Student: The target is an acyltransferase from unclassified Gammaproteobacteria: MTSFDDFVLGRTEDTIPIETREENRLATVQMARQARRALNIVSRDLNPEVYDTPEFTEAVKDLILRNHRSRIRIMSFDTNSIVSRGHRLVTLAMDLSSFIECRIPASEYNHFNQELFIADHTGYLQRLNCERYDGKLSFNDRRAVRHLLGDFDEMWDRAAPNPNFRRLVL

The starting minibinder is: DASRLTYEEMTPGEREYYDKILRIARSGGPNDMLGPYFAEYDRAKAAGASQRALDVMEAAETFRLREIFAAL

The two are predicted to dock like this:
Amino acid sequence: MTSFDDFVLGRTEDTIPIETREENRLATVQMARQARRALNIVSRDLNPEVYDTPEFTEAVKDLILRNHRSRIRIMSFDTNSIVSRGHRLVTLAMDLSSFIECRIPASEYNHFNQELFIADHTGYLQRLNCERYDGKLSFNDRRAVRHLLGDFDEMWDRAAPNPNFRRLVL
Amino acid sequence: DASRLTYEEMTPGEREYYDKILRIARSGGPNDMLGPYFAEYDRAKAAGASQRALDVMEAAETFRLREIFAAL
Repeated sequence: MTSFDDFVLGRTEDTIPIETREENRLATVQMARQARRALNIVSRDLNPEVYDTPEFTEAVKDLILRNHRSRIRIMSFDTNSIVSRGHRLVTLAMDLSSFIECRIPASEYNHFNQELFIADHTGYLQRLNCERYDGKLSFNDRRAVRHLLGDFDEMWDRAAPNPNFRRLVL
Repeated sequence: DASRLTYEEMTPGEREYYDKILRIARSGGPNDMLGPYFAEYDRAKAAGASQRALDVMEAAETFRLREIFAAL
């Protein structure tokens, strides 16, 4: 299967329109495999078809092995159903709370419908509507990422620990 | 690169240090899993530890994390 195998985080500058679930899944896995410091995720329900996969979970573990100070920050809105159904990334976050922190955005963001995936300070995948898979990505657009991380950090600083996770500290 | 340093490539003194660091890393509790390791890493670095010594420390922590992953 060919997809994003030739794209290099921090080098490939193209901005690529995407349209499918499979493109979202493959691109986020590929960016996670190449990240060296951080992943920052906003996802309303942690889209199981994208983030609840062995490939993504292994990429996160490999990032942690590459950088013992790595941080994965996750904002999601309705995690009650996610926890009850099961989700590999949520299970991993509960076991690895020193590396993976999950928060619920403040109520002023309840109508925020975007999906964001940001790798380090260089790559991103953005969908403007969480109910659709069409969006765009770049493996290297530091200006766009700086803007997106600014918005992410503002939401993050106001977000609360997810009450459905036993440990969201350390 | 710390990810490529193996226990077999270490001298006896380096292995003794690795084992010490592994014990320190494992002393972290559920609320502070990484605290003991990072405290020792930062102290060693501030004290002028060589890059080789830091690589030994990172190899020990990588081993511990792989143990944790295998138990998940």

Tutor: The structures and binding outcomes here are all predictions, with no experimental measurements behind them.

Student: Binder Phe38 rests against target His68 and Arg69. Should I prioritize Phe38→Tyr when choosing which binders to make?

Tutor: No, predicted binding falls. The tyrosine hydrogen-bonds to target His68's backbone, and binder Arg4 to target Leu65's, but these apparently don't repay the lost ring packing.

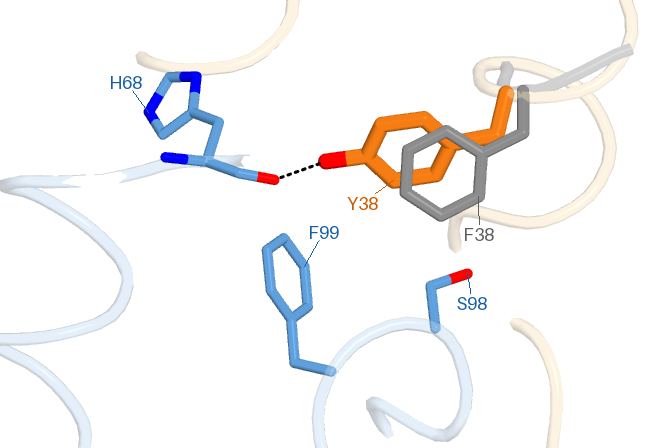
Phe38→Tyr, with the old side chain gray, the new one orange, and target His68, Ser98 and Phe99 blue. Only one of the repeated predictions is pictured each time, with dashes for its possible hydrogen bonds; some don't hold up in repeat predictions, and the text doesn't count them.

Student: Binder Tyr37 only grazes target His68. Does Tyr37→Val improve binding, or is it a liability?

Tutor: Neither; it's predicted to be neutral and isn't kept. Valine makes no lasting contact, while binder Asn31 gains contacts with target residues 94–96. The ring seems dispensable.

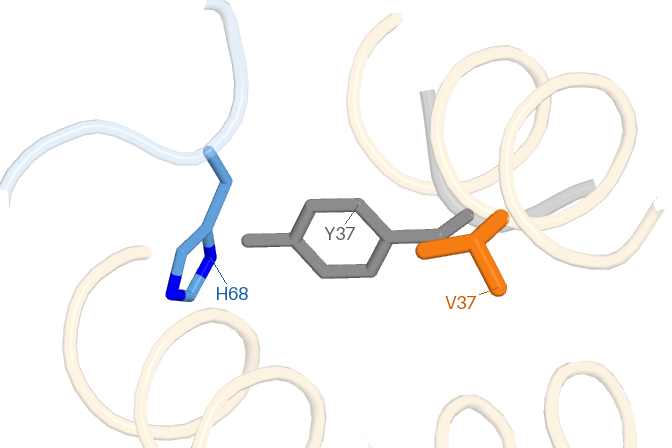
Tyr37→Val beside target His68.

Student: Pro30, in a binder loop, has no stable target contact. Is Pro30→Asp a downgrade from the best design so far?

Tutor: No, it's essentially a lateral move in the predictions, so proline stays. The binder's backbone at 30 and 32 gains hydrogen bonds to target Ser97 and Ser98, but binder Leu34 leaves target Ser98 and Phe99. Gains and losses may cancel.

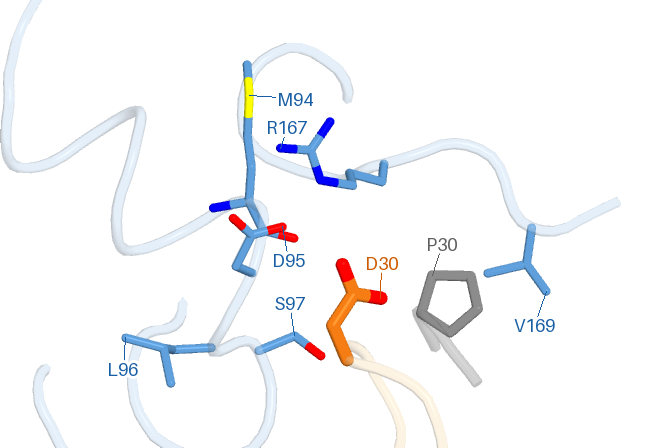
Pro30→Asp near target Asp95, Ser97, Arg167 and Val169.

Student: Arg66, on the binder's third helix, leans on target Leu65. Does Arg66→Asp deserve priority?

Tutor: No, predicted binding falls sharply, and no reliable bound arrangement emerges. Aspartate is short, reverses the charge and suits helices poorly; any of these could matter.

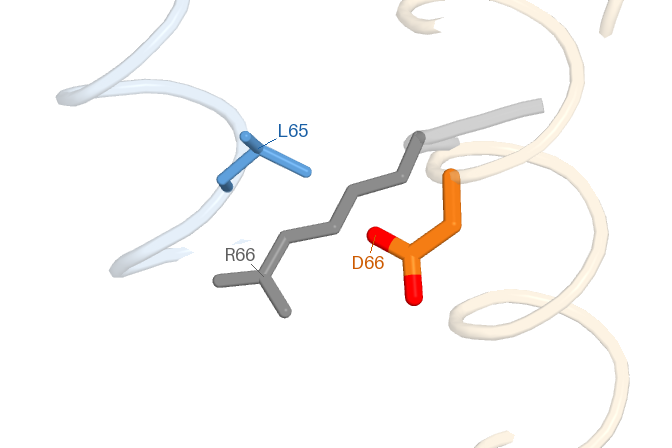
Arg66→Asp beside target Leu65.

Student: Binder Phe69 nestles among target Lys61, Ile64, Leu65 and Leu96. Is Phe69→His an improvement or a liability?

Tutor: A severe predicted liability: this candidate can't be placed with confidence. That largely nonpolar patch probably suits a smaller, polar ring badly.

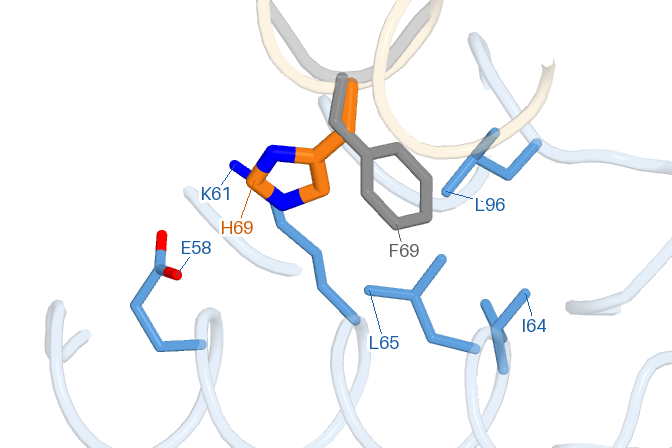
Phe69→His overlaid on the earlier pose, with target Lys61, Ile64, Leu65 and Leu96.

Student: Binder Glu61 lies against target His68. Should Glu61→Asp be considered a downgrade?

Tutor: Yes, a predicted downgrade. Aspartate still touches target His68 and adds a hydrogen bond to it, while binder Leu34 loses target Ser98. Keeping the charge on a shorter side chain may cost more than the bond returns.

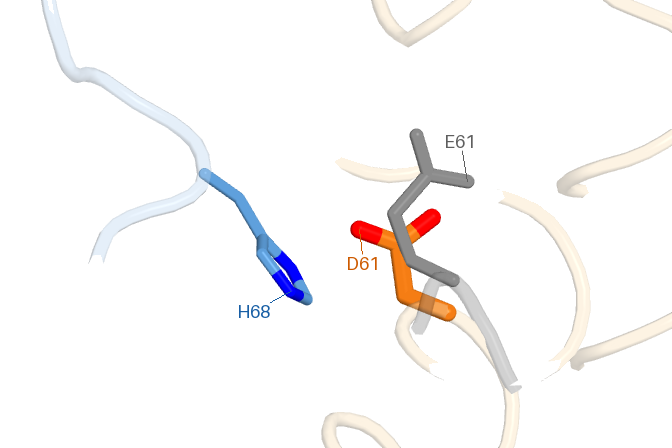
Glu61→Asp beside target His68.

Student: Binder Glu58, also on the third helix, just brushes target His68. Should I prioritize Glu58→Ser?

Tutor: Yes, predicted binding rises, making this the best design so far. Serine also hardly reaches target His68, but the binder shifts. Its Ala2 forms a backbone-to-backbone hydrogen bond with target Arg66 and meets target His68, and its Leu65 reaches target Ile64. A small, uncharged residue may permit better seating.

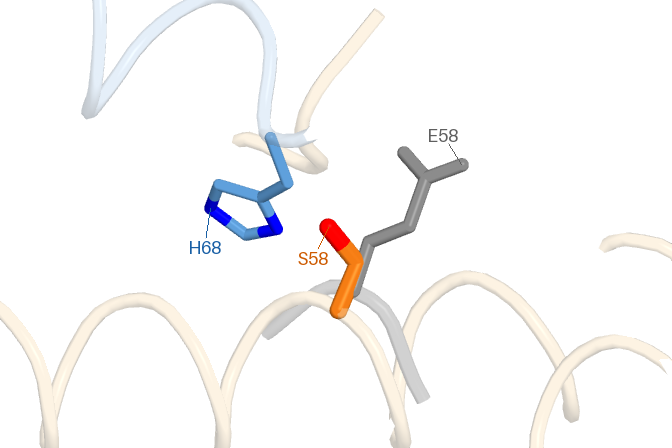
Glu58→Ser beside target His68.

Student: With Ser58 carried forward, binder Phe69 still sits in the patch around target Ile64 and Leu96. Does Phe69→Tyr help or hurt?

Tutor: It's predicted to hurt badly, leaving no convincing pose. The only addition is a hydroxyl, which may lack room or a hydrogen-bonding partner there.

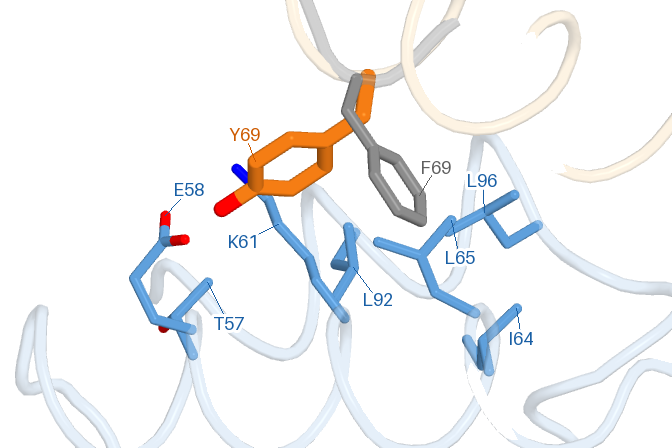
Phe69→Tyr overlaid on the earlier pose, with target Lys61, Ile64, Leu65, Leu92 and Leu96.

Student: Is Arg66→Phe, at the binder's contact with target Leu65, a downgrade from the best design so far?

Tutor: Yes, modelled binding weakens. The ring keeps that contact, but binder Phe69 loses target Ile64, so the added bulk may disturb its neighbor.

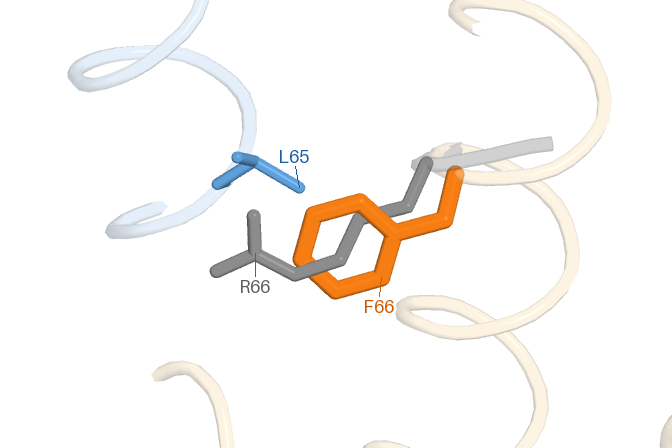
Arg66→Phe beside target Leu65.

Student: Should I prioritize Arg66→Ile at that same contact?

Tutor: No, expected binding falls. Isoleucine also touches target Leu65, but binder Ala2 loses its hold on target Arg66 and His68. Given aspartate and phenylalanine too, arginine's charge, flexibility or helical preference may matter beyond simple packing.

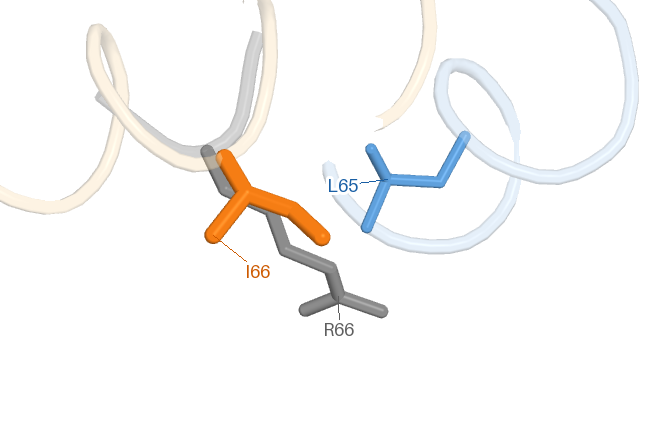
Arg66→Ile beside target Leu65.

Student: Binder loop residue Asn31 hydrogen-bonds with target Met94, Leu96, Ser97 and Ser98, and touches Asp95. Does Asn31→Tyr improve binding, or is it a liability?

Tutor: Neither; computed binding is about the same, so asparagine stays. Tyrosine bonds to target Ser97 through its backbone and rests on Val169. New contacts elsewhere, including a backbone bond between binder Met33 and target Asp95, may offset those lost.

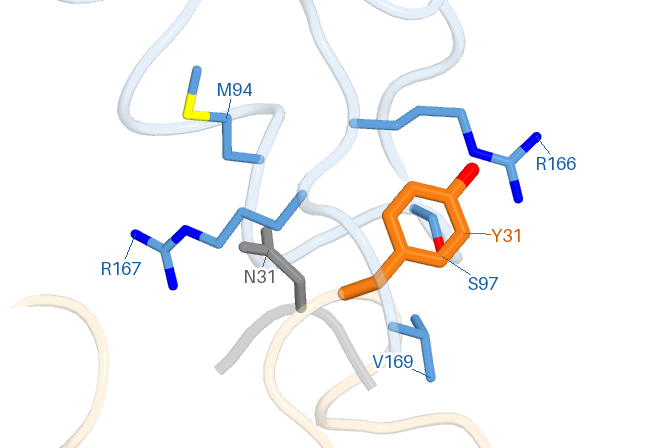
Asn31→Tyr near target Met94, Ser97 and Val169.

Student: Back at binder Phe69 and its nonpolar patch, would Phe69→Trp be a downgrade?

Tutor: Yes, a large one in the predictions, with no dependable pose. Tryptophan is probably too bulky. Together with histidine and tyrosine, it suggests that this site selects for both size and nonpolarity.

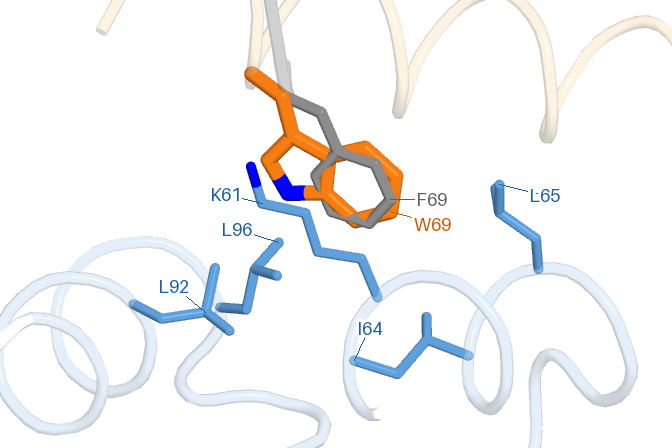
Phe69→Trp with target Lys61, Ile64, Leu65, Leu92 and Leu96.

Student: The binder's Leu65 contacts target Ile64, Leu65, His68 and Phe99. Is Leu65→Asn a candidate to prioritize?

Tutor: No, predicted binding drops steeply and the placement becomes uncertain. Burying a polar amide among mostly hydrophobic side chains is likely costly.

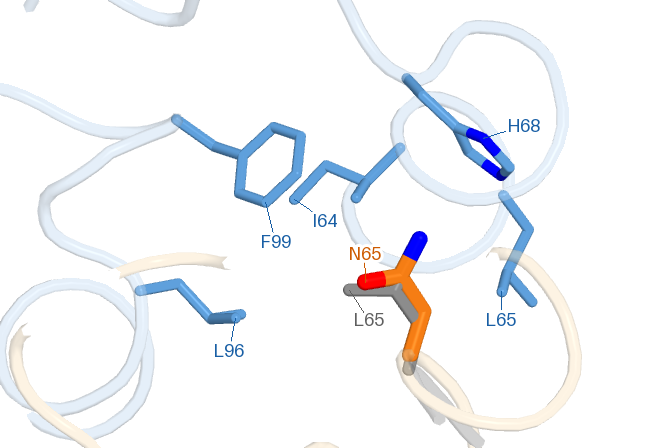
Leu65→Asn overlaid on the earlier pose, with target Ile64, Leu65, His68 and Phe99.

Student: Asp42, on the binder's second helix, forms a salt bridge with target Arg69. Is Asp42→Gly a benefit or a liability?

Tutor: A predicted liability. Glycine holds no steady contact with the target. The missing salt bridge is the likely cause, and glycine may also loosen the helix.

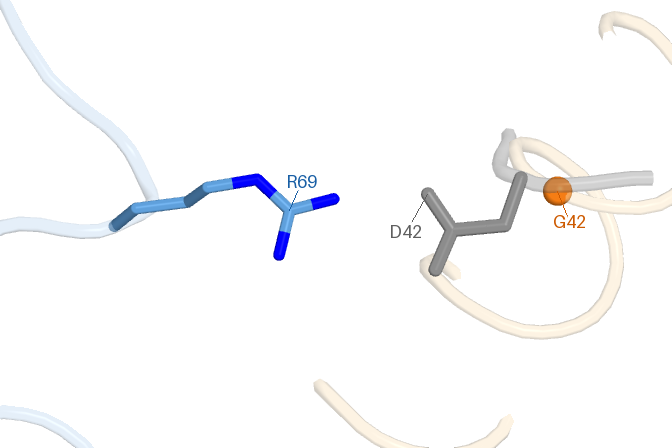
Asp42→Gly beside target Arg69.

Student: Binder Tyr41 scarcely reaches target Arg69. Should Tyr41→Asp count as a downgrade?

Tutor: Yes, predicted binding is weaker. Yet aspartate forms a salt bridge with target Arg69, and binder Pro30, Asn31 and Met33 gain contacts too. The contacts don't explain this result.

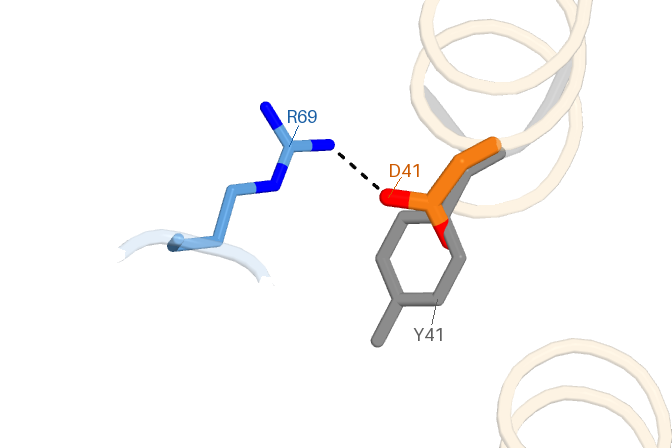
Tyr41→Asp beside target Arg69.

Student: Returning to binder Leu65, against target Ile64, Leu65, His68 and Phe99, should I prioritize Leu65→Ser?

Tutor: No, computed binding falls a long way, without a trustworthy pose. Like asparagine, serine is polar, and it presumably can't replace leucine's hydrophobic surface.

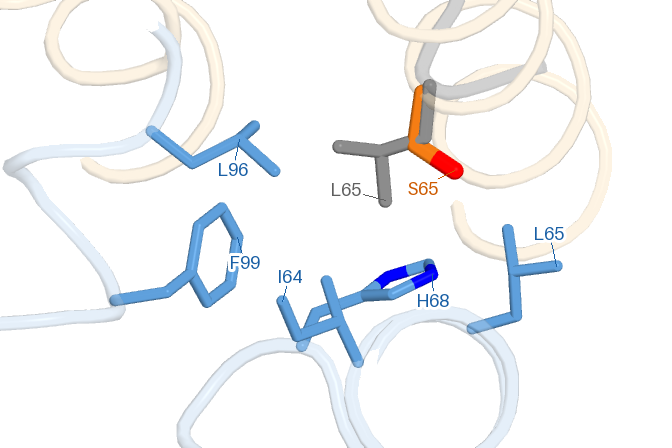
Leu65→Ser overlaid on the earlier pose, with target Ile64, Leu65, His68 and Phe99.

Student: Binder Glu61 still lies against target His68. Does Glu61→Leu improve binding, or is it a liability?

Tutor: It greatly improves predicted binding and joins Ser58 in the best design so far. Leucine keeps the contact with target His68, and binder Phe69 gains target Leu92, although binder Leu34 and Arg66 lose target Phe99 and Leu65, respectively. Since aspartate fares worse than glutamate, this position probably rewards nonpolar surface against the histidine ring over negative charge.

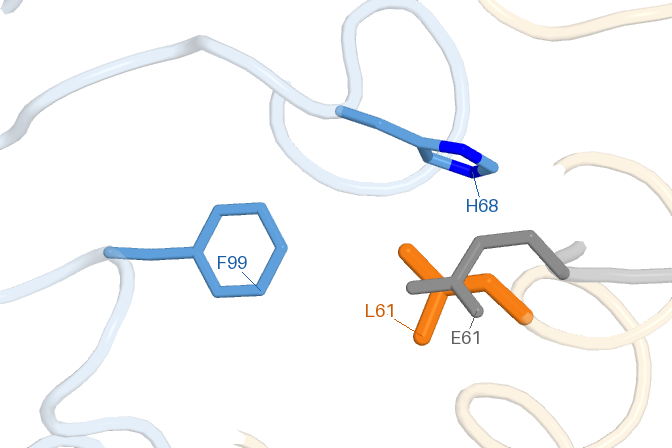
Glu61→Leu with target His68 and Phe99.

Student: In that design, binder Ile68 rests on target Leu96. Is Ile68→Asp a downgrade?

Tutor: Yes, a major predicted downgrade, with no well-defined pose, so isoleucine stays. The mutation likely trades a hydrophobic contact for a poorly accommodated charge.

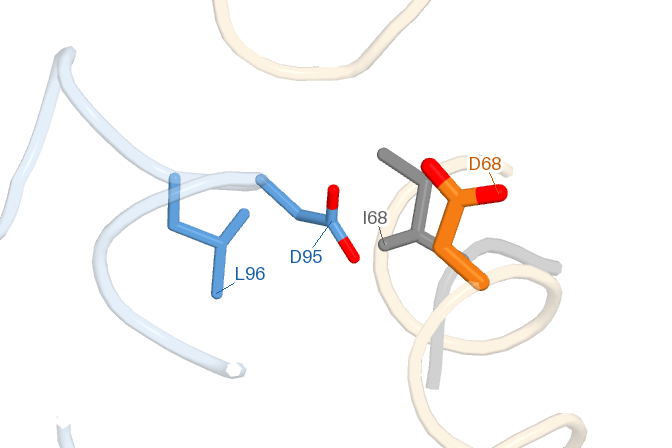
Ile68→Asp overlaid on the earlier pose, with target Asp95 and Leu96.

Student: Which design is best overall?

Tutor: The one combining Glu58→Ser and Glu61→Leu, which has a confidently modelled interface and is predicted to bind far better than the start: DASRLTYEEMTPGEREYYDKILRIARSGGPNDMLGPYFAEYDRAKAAGASQRALDVMSAALTFRLREIFAAL

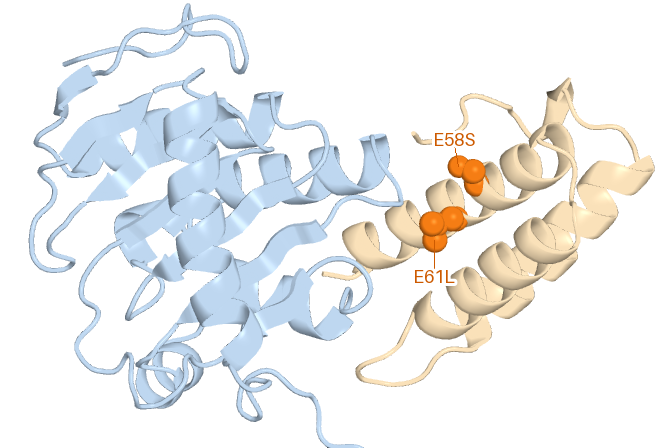
The final complex, with the target pale blue, the binder pale orange, and binder Ser58 and Leu61 as orange spheres.

Student: So what does this target want from a binder?

Tutor: The predictions favor a hydrophobic face on the binder's third helix. Its Leu65 covers target Ile64, Leu65 and Phe99; its Ile68 meets target Leu96; and its Phe69 fits among target Lys61, Ile64, Leu65, Leu92 and Leu96.

Around target His68, they favor nonpolar leucine at binder position 61 and small, neutral serine at 58, which in the final design hydrogen-bonds to that histidine, as does binder Thr62. They also favor keeping binder Phe38 for packing, binder Arg66, and binder Asp42 for its salt bridge to target Arg69. Binder positions 30, 31 and 37 tolerate the mutations tried, without gain.

They argue against polar replacements at binder position 65, aspartate at 41, 61, 66 or 68, and larger or more polar rings at 69. An added hydrogen bond or salt bridge is not by itself a sign of better predicted binding.